The surface covered by this nanobody was a stretch of β-sheet on a ParE-like toxin domain protein from a type II bacterial toxin-antitoxin system, together with the adjoining loops and a small piece of helix. It offered a patch of leucine, valine and tyrosine side chains, with charged residues nearby.

Target sequence: MSEGPQNREIDVYQSNRFEKALDKLPEKLQQIVEDEIDKIVDNPELGEQKKGDLSYLRVHKFKLNNQLTLLGYSWVENKIELYLLSLEPHENFYQAQKKAPKS

Starting nanobody sequence: QWQLVESGGGLVQAGGSLRLSCTASGFPIRDYIMAWYRQTAGNEREWVAFITLIGTTDYAKSVKGRFTISRDNAKNTVYLQMNSLKPEDTAVYYCATVDLDPGGETVYHWGQGTPVTVSS

Here is the predicted structure of the unmutated complex.
Amino acid sequence: MSEGPQNREIDVYQSNRFEKALDKLPEKLQQIVEDEIDKIVDNPELGEQKKGDLSYLRVHKFKLNNQLTLLGYSWVENKIELYLLSLEPHENFYQAQKKAPKS
Amino acid sequence: QWQLVESGGGLVQAGGSLRLSCTASGFPIRDYIMAWYRQTAGNEREWVAFITLIGTTDYAKSVKGRFTISRDNAKNTVYLQMNSLKPEDTAVYYCATVDLDPGGETVYHWGQGTPVTVSS
Repeated sequence: MSEGPQNREIDVYQSNRFEKALDKLPEKLQQIVEDEIDKIVDNPELGEQKKGDLSYLRVHKFKLNNQLTLLGYSWVENKIELYLLSLEPHENFYQAQKKAPKS
Repeated sequence: QWQLVESGGGLVQAGGSLRLSCTASGFPIRDYIMAWYRQTAGNEREWVAFITLIGTTDYAKSVKGRFTISRDNAKNTVYLQMNSLKPEDTAVYYCATVDLDPGGETVYHWGQGTPVTVSS
């Protein structure tokens, strides 16, 4: 474990949406997501930061069951809030959702 | 179905106070980051404040110390208490959710806005 610069108390919270998405996964896949959460706790700046007035939001990408998966979270004042767990974000799925007219 | 409705705007003299409310319908705000933005004519919307799920807040530098964002998840409502108002605070104020789509891109759901005029 690295020394020194990490804060000793990082609070981690899951939104109800995140918790429900996680709970629907088989136990083996839940463990993979938990391992990725652990990586974020070890390095809260791991996810790609959103720009501008949304700089507190980050997106961590990883593979879950051979599919690209997105974990959206915030990192503010030593608190991590897990907002989004998006499964199977591939081009066809994403294109269908983008065509829904709610921007 | 999803709707955000702001209220509490109006005309106020400089130095005065207003409390804006934003009530959501069709979804529970407890799962979303909530924010206030404002817009003057001919300009882009300007971020004012946000509040996270667990109540962590931050503010634009121009309003820090004068404005307070809060949330009441039981009433499905977010508030903006605006104190020590200045003419420069004159704008249409918008409530928003701030979220991410499955591709990781930012998605906003906006209210209709409530106008605030601060006279000198």

All structures and outcomes here were computed, and none was checked by experiment. Residues are numbered sequentially along each chain, not by an antibody convention.

In the starting model, the binder's CDR1 lay against target Asn16 and Arg17, while CDR2 hydrogen-bonded to target Glu81. CDR3 formed a salt bridge from Asp99 to target Arg17 and reached target Lys50, Leu54 and Val59, and framework residues Tyr37 and Trp47 met target Asp53. Each trial edited the best binder so far, called the parent sequence, and was compared with it.

The first trial, Phe50Trp, left predicted affinity about the same. Either ring at this CDR2 position rested on target Tyr56. Elsewhere, binder Trp110 gained a contact with target Pro101 while binder Ile33 lost its contact with target Tyr56. The larger ring brought no net benefit, and phenylalanine stayed.

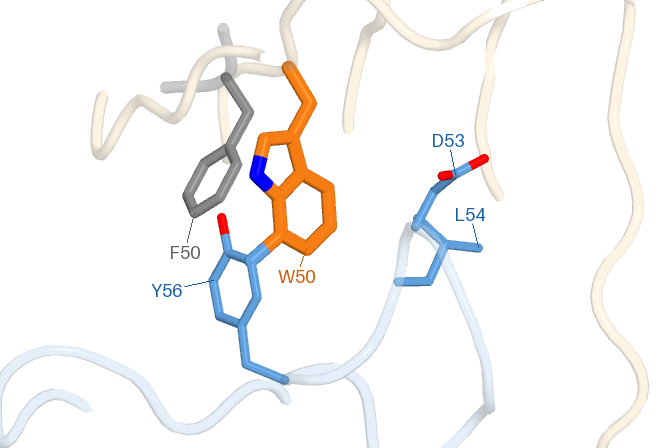
Phe50Trp beside target Asp53, Leu54 and Tyr56, with the old side chain in gray, the new one in orange and target residues in blue. These views use one predicted model apiece and draw its polar contacts as dashes; the text counts only contacts that most of the models share.

Asp101Glu, in CDR3, was neutral by the score. The aspartate had only grazed target Leu84, and the glutamate made an equally faint contact with target Leu70. An extra methylene probably mattered little in a side chain so loosely engaged.

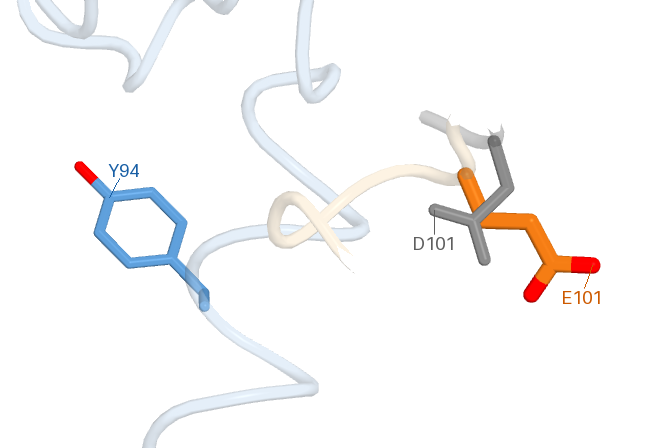
Asp101Glu, shown with target Tyr94.

Leu100Pro gave a predicted loss and was dropped. This CDR3 leucine had lain against target Lys50 and Val59, whereas the proline variant could not be placed reliably on the target. Proline has less reach, restricts the backbone and lacks an amide hydrogen, so lost packing or a distorted loop could have been responsible.

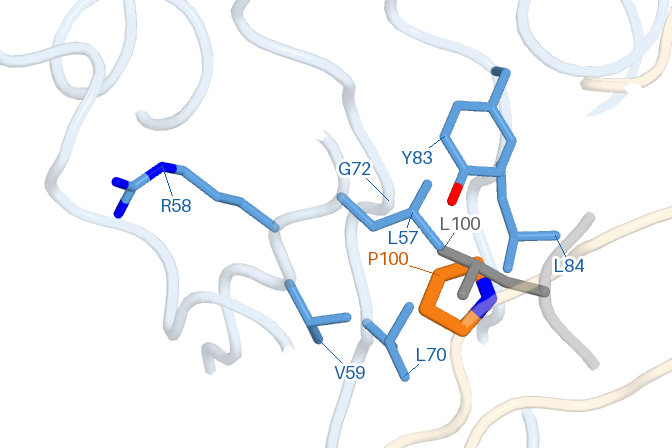
The site of Leu100Pro, with target residues including Leu57, Val59, Tyr83 and Leu84.

With Ile54Leu, predicted affinity held steady. The new CDR2 leucine kept the contacts with target Tyr13, Lys79 and Glu81, including the hydrogen bond from its backbone to that glutamate, although binder Ile33 parted from target Tyr56. The two isomers appeared interchangeable here, and the parent sequence was retained.

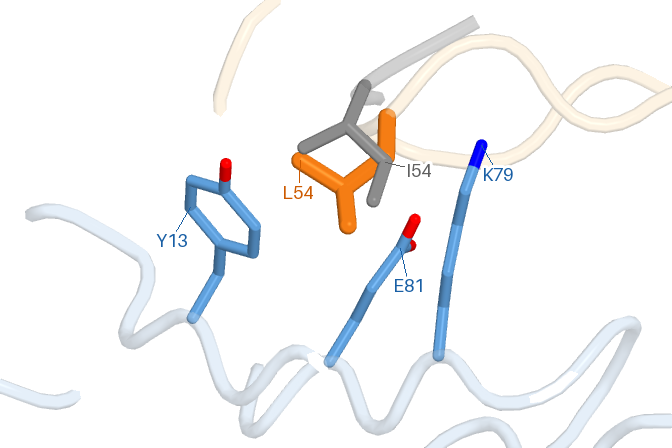
Ile54Leu among target Tyr13, Lys79 and Glu81.

Val98Ile was expected neither to help nor to hurt. Both β-branched residues at this CDR3 position leaned on target Leu54, and the added carbon found no new partner. The edit was not kept.

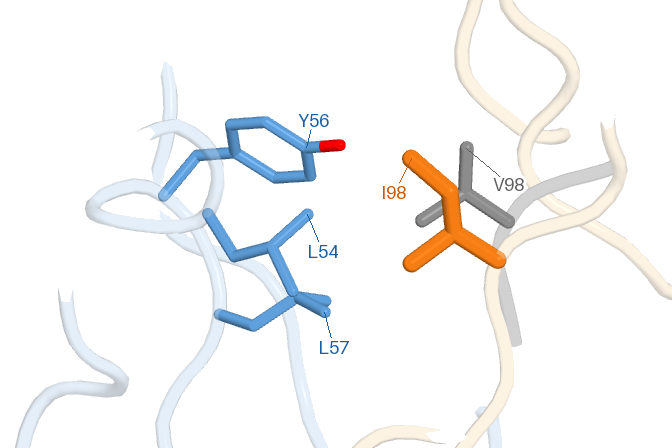
Val98Ile near target Leu54, Tyr56 and Leu57.

The next trial combined Tyr32Asp in CDR1 with Ile54Asp in CDR2, and predicted affinity fell steeply. In the parent sequence, the tyrosine lay against target Arg17 and the isoleucine against target Tyr13, Lys79 and Glu81. The variant had no dependable binding geometry. Both edits exchanged packing surface for a short carboxylate, and the one at binder position 54 may have been repelled by target Glu81, but their effects could not be separated.

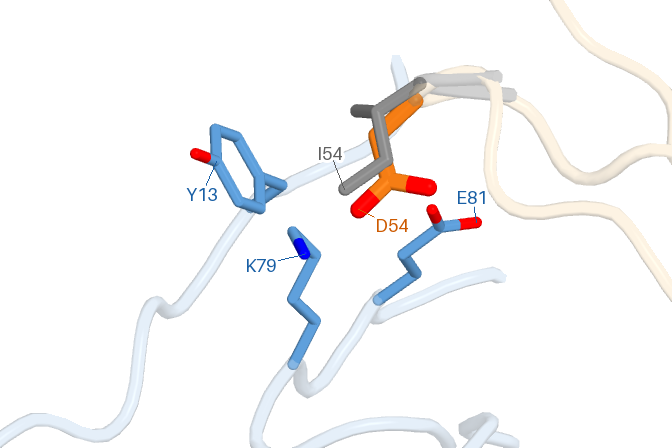
Ile54Asp with target Tyr13, Lys79 and Glu81, the variant superimposed on the pose of the parent sequence.

Leu100Ile came out level with the parent sequence and was not adopted. The isoleucine still met target Val59 but exchanged target Lys50 for Leu84, and binder Tyr108 picked up target Leu54. Moving the branch point apparently redistributed the packing without improving it.

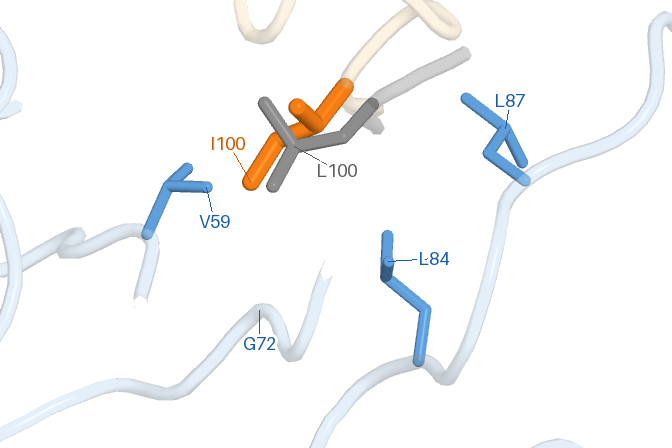
Leu100Ile with target Val59, Gly72, Leu84 and Leu87, the earlier binder superimposed on the new pose.

Gly103Met made no appreciable difference to predicted affinity. Like the glycine, the methionine merely brushed target Leu70. This part of CDR3 seemed to have room for a long side chain but little to bury it against, and glycine remained.

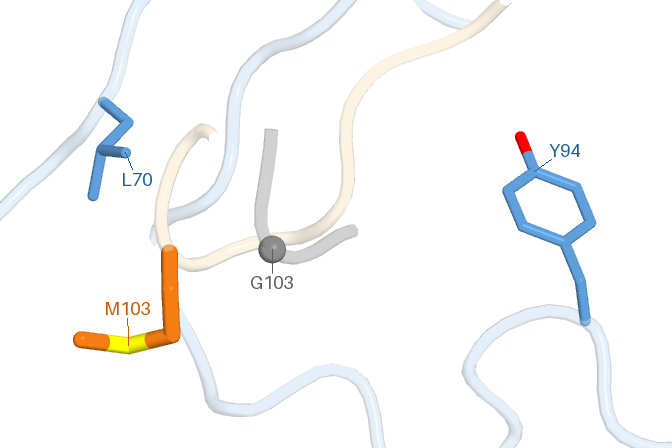
Gly103Met, shown with target Leu70 and Tyr94.

Pro102Thr and Thr106Val, made together in CDR3, produced a predicted gain. Binder residue 102 moved its contact from target Phe93 to Ser86, while residue 106 kept target Leu54 and added Lys50. Binder Val98, meanwhile, loosened from target Leu54. Removing proline may have let the loop settle differently, and replacing a hydroxyl with a methyl at 106 plausibly suited the leucine and the aliphatic stem of the lysine. Neither edit could be credited alone, and both entered the parent sequence.

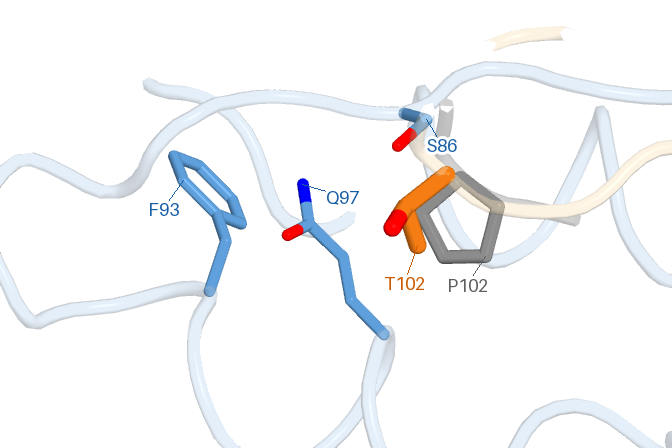
Pro102Thr with target Ser86, Phe93 and Gln97.

Against that new parent sequence, the pair Tyr32Thr and Val106Tyr was inferior by the score. The tyrosine at 106 reached target Leu57 as well as Lys50 and Leu54, but the threonine at 32 lost target Arg17 and found no stable replacement. The binder also shifted, and its Thr56 came away from target Glu77. The cost could have come from the smaller CDR1 residue, the bulkier CDR3 residue or both.

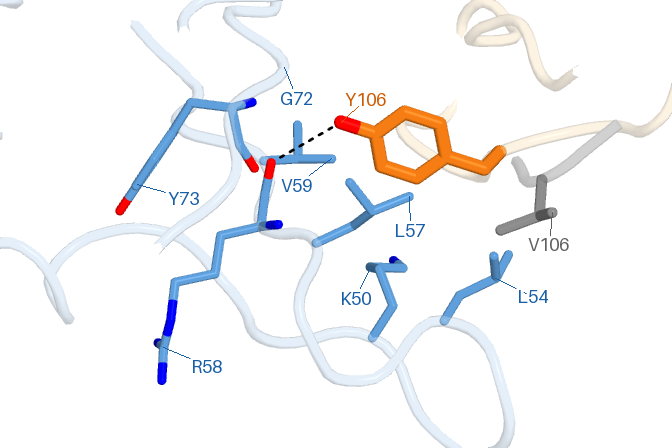
Val106Tyr among target residues including Lys50, Leu54 and Leu57.

Thr52Ser left predicted affinity essentially unchanged, so threonine stayed in CDR2. Serine preserved the hydrogen bond to target Glu81 but gave up the packing against it, suggesting that the methyl group was dispensable. Elsewhere, binder Phe50 reached target Leu54, and binder Asp58 touched and hydrogen-bonded to target Tyr56 as binder Ile33 lost that ring.

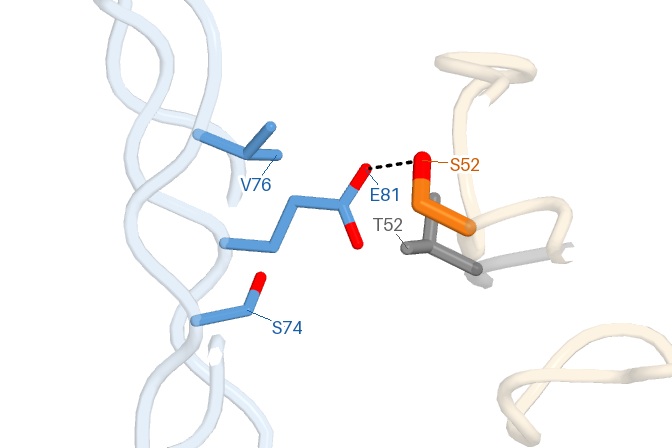
Thr52Ser beside target Ser74, Val76 and Glu81.

Val98Thr brought neither a predicted gain nor a loss. By now the valine made only glancing contact with target Leu54, Tyr56 and Leu57, and threonine sat more firmly on Leu54. That was not enough to displace the parent sequence, and the position appeared tolerant of β-branched residues, polar or not.

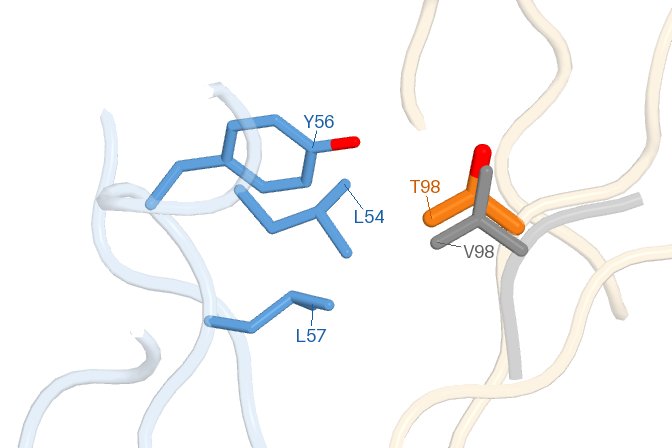
Val98Thr near target Leu54, Tyr56 and Leu57.

Tyr32Arg was about equal to the parent sequence by the score and was not retained. It replaced a ring lying on target Arg17 with a positive charge close to that same arginine, ordinarily an unfavorable arrangement. New contacts may have compensated, since binder Asp31 met target Ser15 and binder Val98 and Tyr108 both met target Leu54.

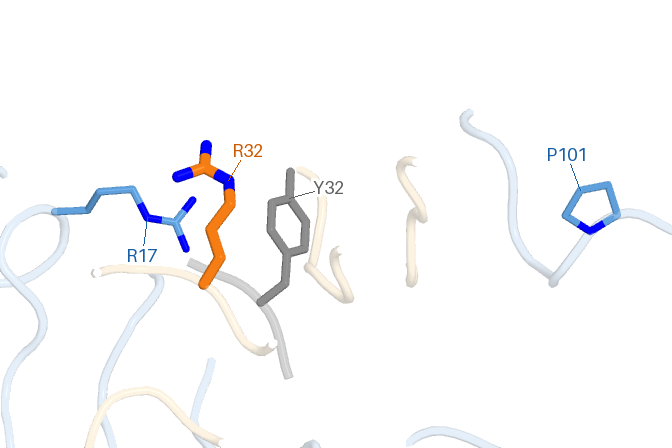
Tyr32Arg with target Arg17 and Pro101.

With Phe50Tyr, predicted affinity rose, and the edit was carried forward. The ring rested on target Tyr56 both before and after, so the contacts did not explain the gain. A hydroxyl may suit the local environment, and the neutral result with tryptophan argued against size alone as the cause.

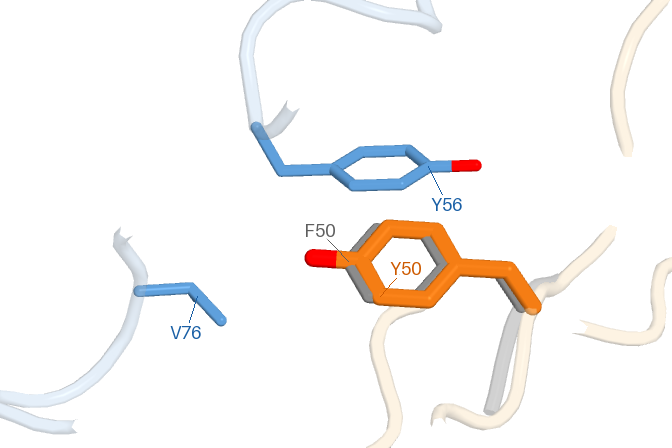
Phe50Tyr beside target Tyr56 and Val76.

Asp31Glu in CDR1, together with Leu53Arg in CDR2, gave a large predicted loss. The aspartate had nestled against target Asn16 and Arg17 and hydrogen-bonded to their backbone, whereas the glutamate held no lasting contact. The arginine formed a salt bridge with target Glu81, but the leucine's contacts with target Tyr13 and Ser15 disappeared, as did its backbone hydrogen bond to Glu81. The binder moved, separating its Tyr32 from target Arg17 and its Val106 from target Leu54, and breaking the hydrogen bond from its Thr52 to target Glu81. Whichever edit was responsible, the new ion pair apparently could not replace that fitted network.

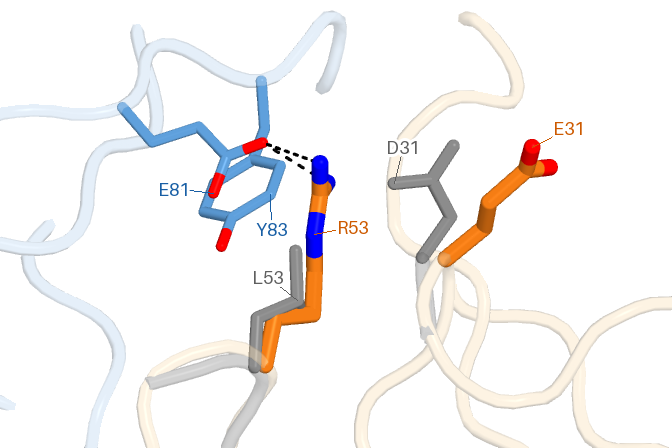
Leu53Arg and Asp31Glu, with target Glu81 and Tyr83 drawn and the earlier binder superimposed on the new pose.

Gly104Trp was expected to hurt badly. The hydrogen bond from this CDR3 backbone to target Lys50 survived, and the indole even added contacts with target Lys50 and Val59, while binder Ile33 lost target Tyr83. Those changes hardly accounted for so large a drop. The loop may need glycine's conformational freedom or its small size, and the glycine was kept.

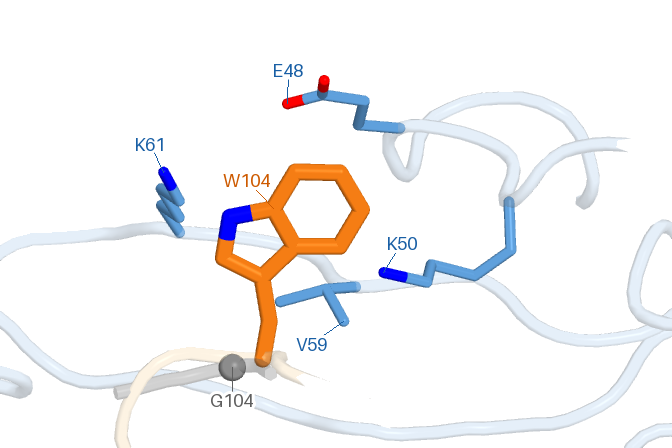
Gly104Trp with target Glu48, Lys50, Val59 and Lys61, the earlier binder superimposed on the new pose.

Leu100Phe raised predicted affinity sharply and joined the parent sequence. At this stage the leucine had packed only against target Val59, whereas phenylalanine spanned target Leu57, Val59, Gly72, Tyr83 and Leu84. A glycine among larger residues in a sheet can leave a hollow, and the ring probably filled this one as neither leucine nor isoleucine could. Over in CDR1, binder Asp31 also gained a contact with target Ser15 and a salt bridge with target Arg17.

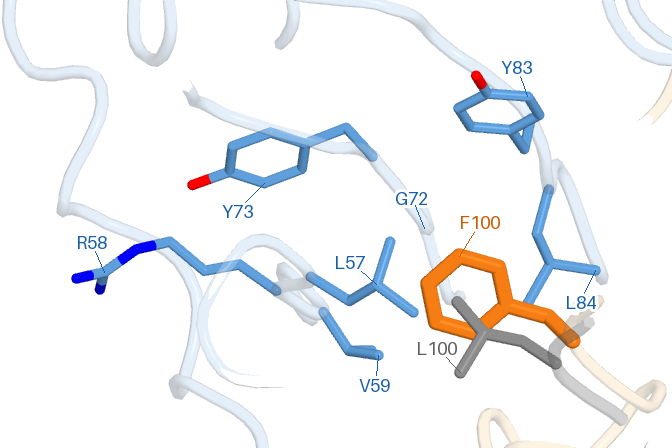
Leu100Phe among target residues including Leu57, Val59, Gly72, Tyr83 and Leu84.

Glu105Tyr was far inferior by the score and was discarded. The CDR3 glutamate had formed a salt bridge with target Lys50, and tyrosine instead lay against that lysine and target Leu54. The binder changed position, its Asp31 losing both the salt bridge and a backbone hydrogen bond to target Arg17, and its Thr56 losing target Val76. The charge pair at target Lys50 may therefore have helped hold the whole interface in register.

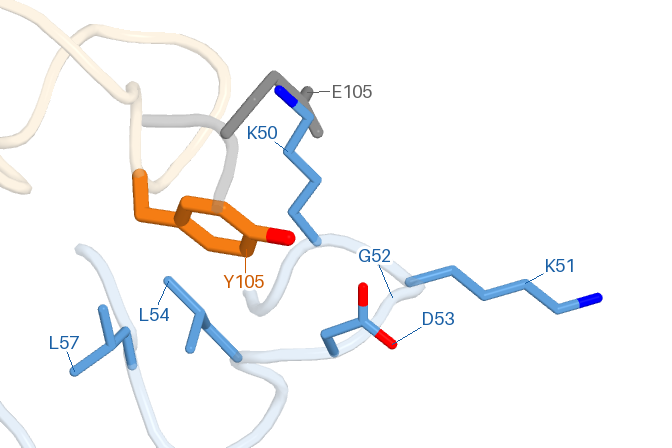
Glu105Tyr beside target residues including Lys50, Asp53 and Leu54.

The best design overall carried Phe50Tyr, Leu100Phe, Pro102Thr and Thr106Val. It was far superior to the starting nanobody by the score, and its interface was predicted with confidence.

Final nanobody sequence: QWQLVESGGGLVQAGGSLRLSCTASGFPIRDYIMAWYRQTAGNEREWVAYITLIGTTDYAKSVKGRFTISRDNAKNTVYLQMNSLKPEDTAVYYCATVDFDTGGEVVYHWGQGTPVTVSS

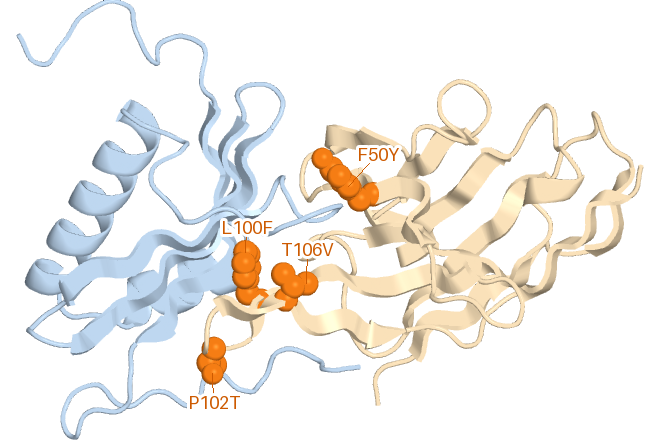
The whole final complex, with the target in pale blue, the binder in pale orange and the side chains that differ from the start as orange spheres.

Taken together, the predictions favored a binder that filled the target's hydrophobic patch while preserving the polar contacts around it. The clearest preference was for phenylalanine at binder position 100, over target Leu57, Val59, Gly72, Tyr83 and Leu84. Nearby in CDR3, they favored Gly104 and an acidic Glu105 facing target Lys50, and Thr102 with Val106 as a pair. In CDR2, tyrosine was the best ring tried at position 50 against target Tyr56, either small hydroxyl residue served at 52 opposite target Glu81, and the best design kept aliphatic residues at 53 and 54. Binder Asp31 and Asp99 paired with target Arg17, and framework Tyr37 and Trp47 met target Asp53, although the last three of these binder residues were never varied.

Conservative edits at binder positions 52, 54, 98 and 101 offered no predicted gain, nor did methionine at 103. The predictions disfavored proline at 100, tryptophan at 104 and tyrosine in place of the charge at 105, as well as the paired edits that shortened Tyr32 or replaced Asp31 and Leu53. Added bulk often made new local contacts, but these were a poor guide to predicted affinity when the binder shifted or gave up established contacts elsewhere.